Mutating a nanobody against a DsrE family protein

The target was a DsrE family protein from Candidatus Lambdaproteobacteria, possibly a single domain of it: MKLGILVVNGDQKNHLEGLARAALERGWSVKVFLNDDGVRLLEDPLLPELAQAGAGISFCETSARSLKIALEKVPRSLKRGTQLQHAMLHQFSDQIVVL

The starting nanobody, numbered sequentially rather than by an antibody scheme, was: DVQLVESGGGLVQAGGSLRVSCAASGRTSSVGLYGWFRQAPGKEREFVAAIGWSSGSTYYADSVKGRFTISRDSAKNTVYLQMNSLKPEDTAVYYCAALRKDNDSWSDVRSAFDYWGQGTQVTVSS

In silico complex, binder last:
Amino acid sequence: MKLGILVVNGDQKNHLEGLARAALERGWSVKVFLNDDGVRLLEDPLLPELAQAGAGISFCETSARSLKIALEKVPRSLKRGTQLQHAMLHQFSDQIVVL
Amino acid sequence: DVQLVESGGGLVQAGGSLRVSCAASGRTSSVGLYGWFRQAPGKEREFVAAIGWSSGSTYYADSVKGRFTISRDSAKNTVYLQMNSLKPEDTAVYYCAALRKDNDSWSDVRSAFDYWGQGTQVTVSS
């Protein structure tokens, strides 16, 4: 099972954690793409923890710059991306959850 | 085993329109996503637009959103890029690319696509 999680709302930390950890525990492949307001989570230690647990995590660099996120402080385990990664998330996933 | 051939490039004045085409042949049933990329002289190749083959969902770089439209013709296995309101900064070689359904790699976007066309030159004069 390949689960894609698109995060567009930065207030959805608890839902992101619950879904991602449950899917990883089942041995599913998990990818997360942060877009729009969802990039506010780049400053939260949850994201590198999920990456260490096996989730592939990317974010919209344009959204992050628009919200003035300090990209130099974002862990390298979180990959810079564009709308191309958004497209690739949909191609990867058997199921998409939007948060 | 998928071949991509671009066509339709040319010289156009700023403000004008141009449509480029990408004809796909071979094992096209293995492709899930088609994309257009471009490379201007002295610059890195950059993403322009993508279309999911089954879904028809489209995705655009911010620099072209509202001006460019990607579309497909399933019967011809062809992908189009309609470029309107062209600017001199749109001058580049435009490449068609295809991503296999079973390719899960996405962390390095510039090397992620499995198949690439030869490119077609688009030149926008001021």
């Amino acid at each position: 099972m390949k689960l894609g999680i698109l995060v567009v709302n930065g207030d959805q930390k608890n839902h992101l954690e619950g879904l991602a950890r449950a899917a990883l525990e089942r041995g599913w492949s998990v990818k997360v793409f942060l877009n729009d307001d969802g990039v506010r989570l780049l400053e939260d230690p949850l994201l590198p923890e999920l990456a260490q647990a096996g989730a592939g995590i990317s974010f919209c660099e344009t959204s992050a710059r628009s919200l003035k996120i300090a990209l130099e402080k974002v862990p390298r385990s979180l990959k810079r991306g564009t709308q191309l990664q958004h497209a690739m998330l949909h191609q990867f996933s058997d199921q998409i959850v939007v948060l | 085993d998928v071949q991509l051939v671009e066509s339709g490039g040319g010289l156009v004045q700023a403000g004008g329109s141009l449509r480029v085409s990408c004809a796909a042949s071979g094992r096209t049933s293995s492709v899930g996503l088609y994309g257009w990329f471009r490379q201007a002289p002295g610059k890195e190749r950059e993403f322009v637009a993508a279309i999911g083959w089954s879904s028809g969902s489209t995705y655009y770089a911010d620099s072209v959103k509202g001006r460019f439209t990607i579309s497909r013709d399933s019967a011809k296995n062809t992908v189009y890029l309609q470029m309107n309101s062209l600017k001199p900064e749109d001058t580049a070689v435009y490449y068609c690319a295809a991503l296999r359904k079973d390719n899960d790699s996405w962390s390095d976007v510039r090397s992620a696509f499995d198949y690439w066309g030869q490119g077609t030159q688009v030149t926008v004069s001021s």

All structures and binding outcomes described here were computed, and none was measured.

The first step mutated the binder's tryptophan 106 to leucine, for a predicted loss. Trp106, in the CDR3 loop, had lain between the target's strand residues Lys31, Val32, Gly56 and Ser58 and its helical Gln85, Met88 and Leu89. Leucine reached only Lys31, Met88 and Leu89, suggesting that it was too small to span this site. The starting design remained the baseline.

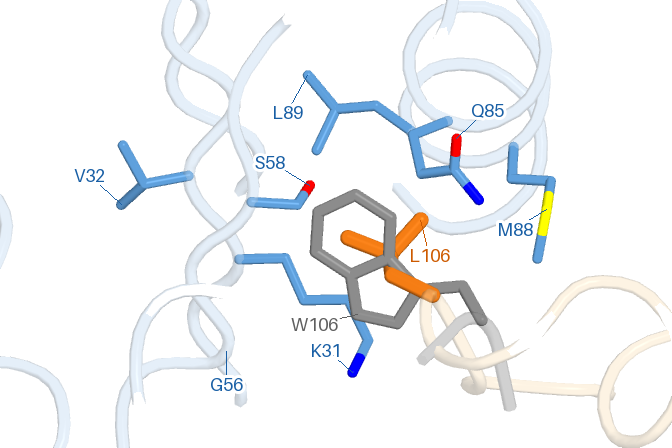
Tryptophan 106 to leucine near target Lys31, Met88 and Leu89, with the old side chain gray, the new one orange and target residues blue. Only one of the repeated predictions is pictured each time, with dashes for its possible hydrogen bonds; the description keeps to bonds found in a majority of the models.

The second step combined three CDR3 mutations: leucine 99 to glutamate, tryptophan 106 to isoleucine and phenylalanine 113 to tyrosine. The predicted loss was large, and the binder could not be placed reliably. Leu99 and Phe113 had rested against the target's Met88 and Leu84. Adding polar groups at these greasy contacts while removing the tryptophan ring plausibly hurt, though the blame could not be divided.

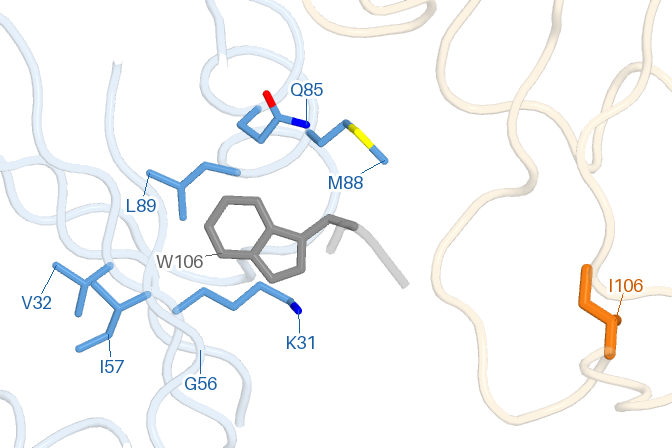
Tryptophan 106 to isoleucine, laid onto the earlier pose, near target Lys31, Val32, Met88 and Leu89.

Changing serine 105 to methionine in CDR3 also gave a predicted loss. Both residues only grazed the target's Met88, so the added length bought nothing. Meanwhile, the binder's Asp104 lost its salt bridge to target Lys2, and its Val109 left target Leu84. The larger side chain may have disturbed the loop.

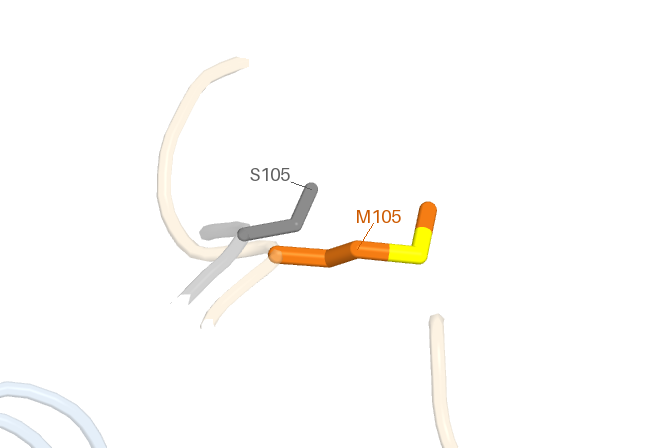
Serine 105 to methionine, with no target residue near enough to draw.

The fourth step changed tyrosine 59 to leucine, serine 105 to valine and serine 107 to leucine. A large predicted loss followed, with no dependable binding position. Tyr59, in CDR2, had covered the target's helical His86, Ala87 and His90, whereas the two CDR3 serines had made only glancing contact. Either losing that ring or crowding the loop could have been responsible.

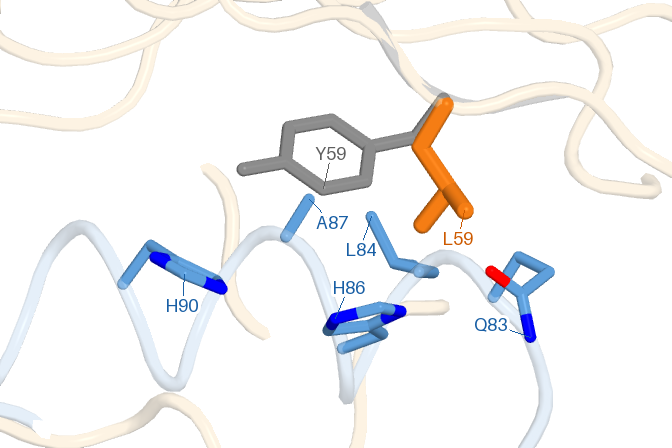
Tyrosine 59 to leucine, laid onto the earlier pose, beside target His86, Ala87 and His90.

Next, serine 105 to lysine produced a predicted loss. Lysine, too, merely brushed target Met88, and the salt bridge between binder Asp104 and target Lys2 disappeared again. Since neutral methionine had done the same, size seemed a likelier shared cause than charge. The baseline was still the starting design.

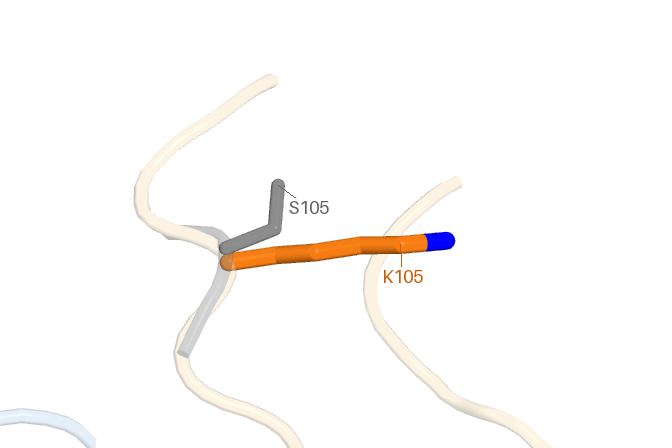
Serine 105 to lysine, with no target residue within drawing range.

The sixth step paired valine 109 to tyrosine with phenylalanine 113 to isoleucine and yielded a predicted gain. Both original CDR3 residues had leaned on target Leu84. Tyr109 instead lay against the target's Gly81 and Thr82 and formed a backbone-to-backbone hydrogen bond with Arg80, while Ile113 hardly reached Leu84. The binder's Leu33 picked up target Met88, and its Trp106 bonded to the backbone of target Val32.

This broader grip apparently outweighed the lost contacts, including the Asp104 salt bridge and the packing of binder Phe37 on target Leu84. Neither mutation could be credited alone, and both entered the baseline.

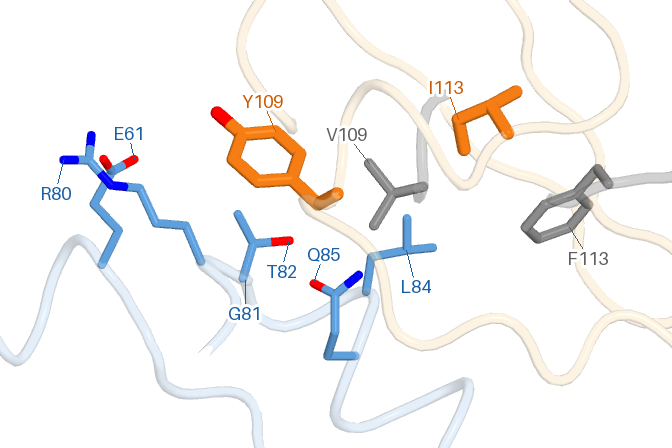
Valine 109 to tyrosine and phenylalanine 113 to isoleucine, near target Arg80, Gly81, Thr82 and Leu84.

Glycine 52 to asparagine, leucine 99 to histidine and serine 111 to glutamate together brought a predicted gain. Positions 52, in CDR2, and 111, in CDR3, had no lasting target contact before or after. His99 kept leucine's contact with target Met88 but dropped Leu84, against which binder Ile113 now settled. The binder's Ser107 gained a backbone hydrogen bond to target Gln85, while its Asp108 and Tyr109 lost their bonds to target Arg80. These trades did not clearly explain the gain. All three mutations were carried forward.

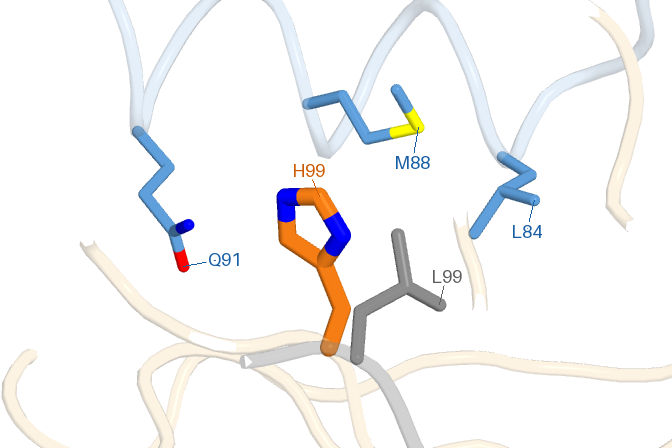
Leucine 99 to histidine, beside target Leu84, Met88 and Gln91.

In the eighth step, histidine 99 to tryptophan caused a large predicted loss. The bigger ring lay on target Leu84 rather than Met88. Binder Ile113 lost Leu84, binder Tyr59 lost target His90, and the bond from Ser107 to target Gln85 vanished, although Tyr109 regained some packing. Tryptophan was probably too bulky here and displaced its neighbours, so histidine stayed.

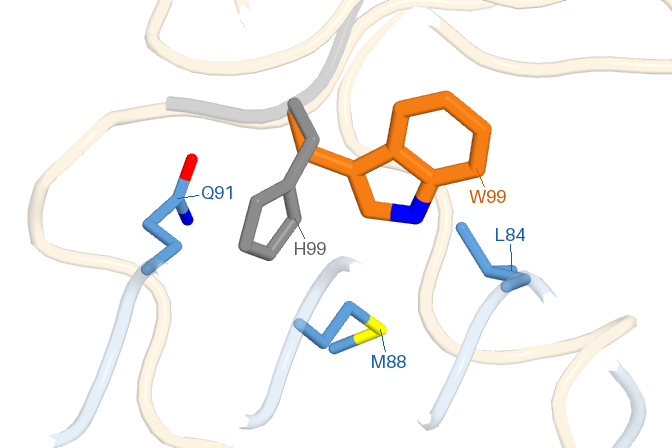
Histidine 99 to tryptophan, beside target Leu84, Met88 and Gln91.

Mutating glycine 32 to methionine along with serine 105 to tyrosine led to a large predicted loss. Met32, in CDR1, pressed on target Gln91, which glycine had only skimmed, and Tyr105 remained at the fringe of target Met88. Binder Trp106 gained a backbone bond to target Gln85 but lost its hydrogen bond to Gly56 and its packing on Gly56 and Ile57. A new peripheral contact seemed poor compensation for unseating the tryptophan, and the pair was dropped.

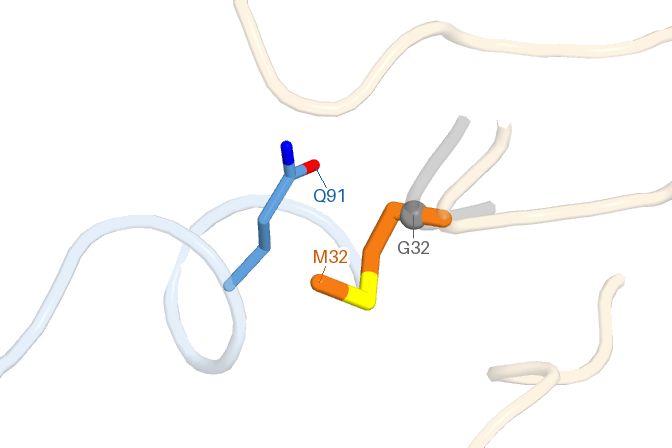
Glycine 32 to methionine, next to target Gln91.

The tenth step, arginine 110 to glutamate, gave a predicted gain. This CDR3 arginine had no persistent target contact, and glutamate only brushed target Leu84. The differences lay nearby: binder Asp108 recovered its hydrogen bond to the backbone of target Arg80, Tyr109 bonded to target Glu61, and Asp104 packed on target Phe92. Reversing the charge may have helped the loop settle near the target's basic Lys79 and Arg80, although Glu110 showed no salt bridge. This became the baseline.

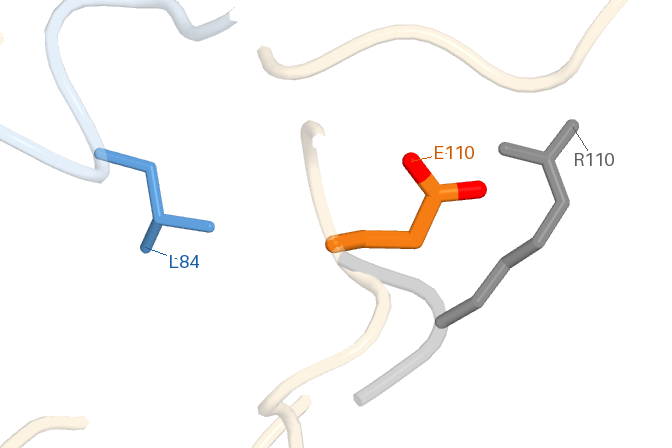
Arginine 110 to glutamate near target Leu84, with the old binder laid onto the new pose.

The next step took glycine 32 to arginine, arginine 100 to leucine and lysine 101 to glutamine, and the result was a large predicted loss. Arg32 packed on target Gln91, but CDR3 positions 100 and 101 drew away from it. Backbone hydrogen bonds to Gln91 were lost at binder positions 33 and 100, as was the bond from Trp106 to target Gly56. Bulk at position 32 may have disrupted this arrangement, though it was never tested alone.

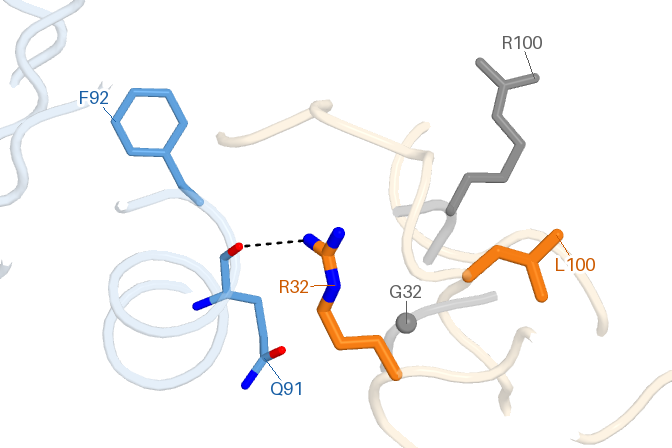
Glycine 32 to arginine and arginine 100 to leucine, near target Gln91 and Phe92.

Isoleucine 113 to leucine left predicted binding essentially unchanged. Both isomers packed against target Leu84, and binder Leu33 lost its packing on target Gln91 without evident cost. This hydrophobic contact seemed indifferent to where the side chain branched. The baseline kept isoleucine.

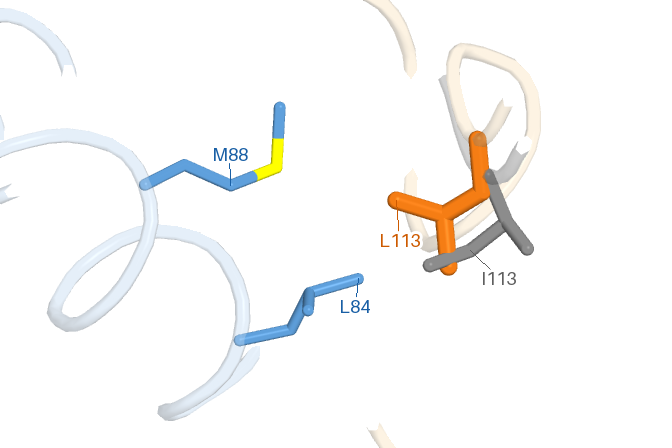
Isoleucine 113 to leucine, beside target Leu84 and Met88.

A large predicted loss came from combining tyrosine 59 to serine, tryptophan 106 to phenylalanine and tyrosine 109 to proline. Ser59 gave up the packing along the target's His86, Ala87 and His90. Phe106 preserved the tryptophan's packing but, lacking a ring nitrogen, made no hydrogen bonds to target Gly56 or Ser58. Pro109, which has no backbone hydrogen to donate, lost the tyrosine's bonds to target Glu61, Arg80 and Gln85. Any of these could have contributed.

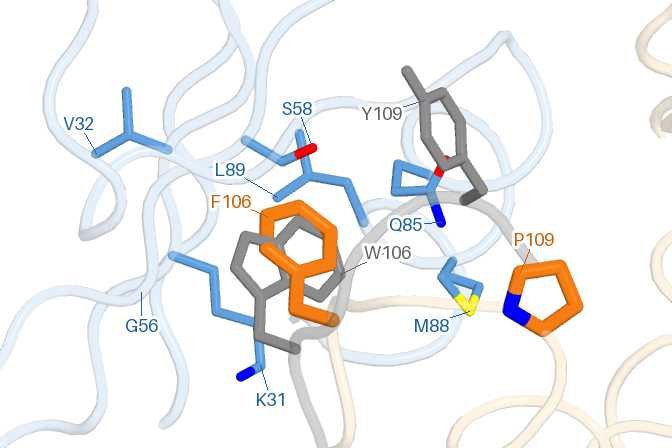
Tryptophan 106 to phenylalanine and tyrosine 109 to proline, with target Lys31, Gly56, Ser58, Gln85 and Met88.

The fourteenth step mutated asparagine 52 to phenylalanine and aspartate 108 to phenylalanine. This was a large predicted loss, and no trustworthy complex emerged. Asn52 had sat at the edge of target Gln91, and Asp108 had hydrogen-bonded to the backbone of target Arg80. A phenyl ring cannot replace that bond, and either new ring might have crowded the interface.

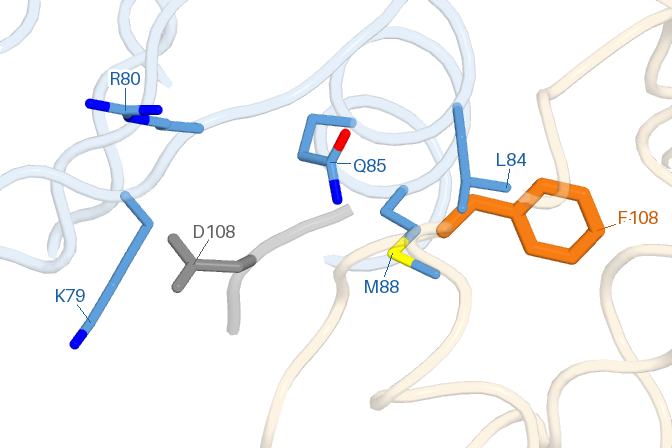
Aspartate 108 to phenylalanine, laid onto the earlier pose, near target Lys79, Arg80 and Gln85.

Histidine 99 to threonine with serine 107 to methionine resulted in a predicted loss. Thr99 still touched target Met88 but lacked the hydrogen bond that His99 by then made to target Gln91. Unlike the serine, Met107 packed on the target's Lys31, Gly56, Ile57 and Ser58, the surface used by binder Trp106. The tryptophan lost its bonds to Gly56 and Ser58, suggesting competition for space, and the Asp104 salt bridge, present again in the baseline, broke.

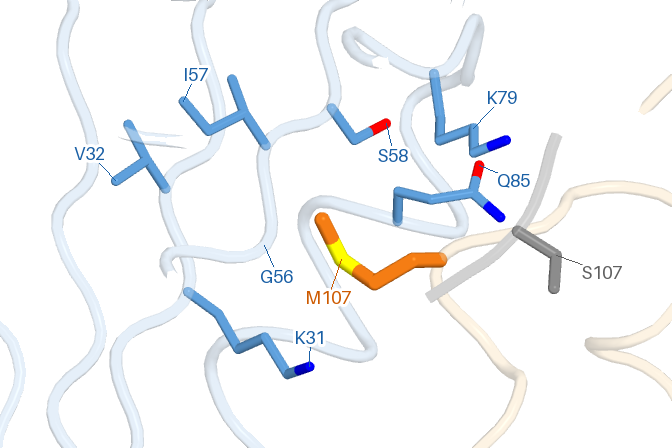
Serine 107 to methionine, against target Lys31, Gly56, Ile57 and Ser58.

The sixteenth step changed tyrosine 109 to phenylalanine, alanine 112 to glycine and isoleucine 113 to valine, for a large predicted loss. Phe109 lacked the hydroxyl suited to target Glu61 and held no stable contact. Gly112, like alanine, only skimmed target Met88, and the shorter Val113 fell away from target Leu84. Binder Trp106 shifted toward target Val32 and Phe33, and both it and Asp108 lost baseline hydrogen bonds. The CDR3 loop appeared to have slipped, with no single mutation shown to be the cause.

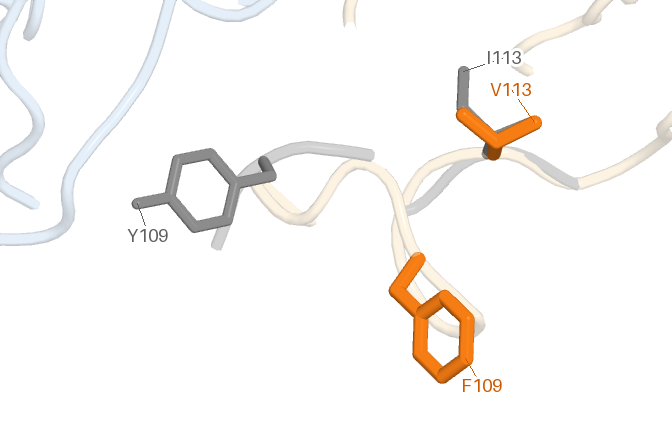
Tyrosine 109 to phenylalanine and isoleucine 113 to valine, with the old binder laid onto the new pose and no target residue near enough to draw.

The best design was therefore the baseline from the tenth step, carrying Asn52, His99, Tyr109, Glu110, Glu111 and Ile113. It showed a large predicted gain over the start, with a confidently modelled interface.

Its sequence was: DVQLVESGGGLVQAGGSLRVSCAASGRTSSVGLYGWFRQAPGKEREFVAAINWSSGSTYYADSVKGRFTISRDSAKNTVYLQMNSLKPEDTAVYYCAAHRKDNDSWSDYEEAIDYWGQGTQVTVSS

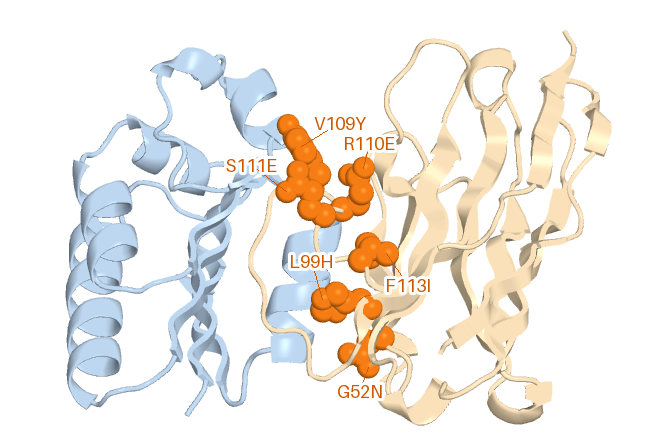
The whole final complex, with the target pale blue, the binder pale orange and side chains that differ from the start as orange spheres.

Overall, the predictions favored a binder that covered the target's helix from Gln83 to Phe92 and reached the adjoining strands. They favored tryptophan at binder position 106, broad enough to span strand and helix and able to hydrogen-bond to target Gly56 and Ser58. Tyrosine suited position 109, bonding to target Glu61 and Arg80, and position 59, covering His86, Ala87 and His90. Histidine at 99 combined packing on target Met88 with a bond to Gln91. Isoleucine or leucine at 113 joined framework Phe37 and Phe47 around target Leu84, while binder Leu33 covered Ala87 and Met88. The best design also kept aspartates at 104 and 108 for target Lys2 and the Arg80 backbone, and glutamate was preferred to arginine at 110.

The predictions argued against shrinking Trp106, placing tryptophan at 99 or putting long side chains at 105. Less certainly, because these changes came only in combinations, they disfavored bulk at 32, 107 and 108 and the replacement of Tyr59 or Tyr109. Extra packing tended not to pay when it cost the hydrogen bonds that appeared to hold CDR3 in place.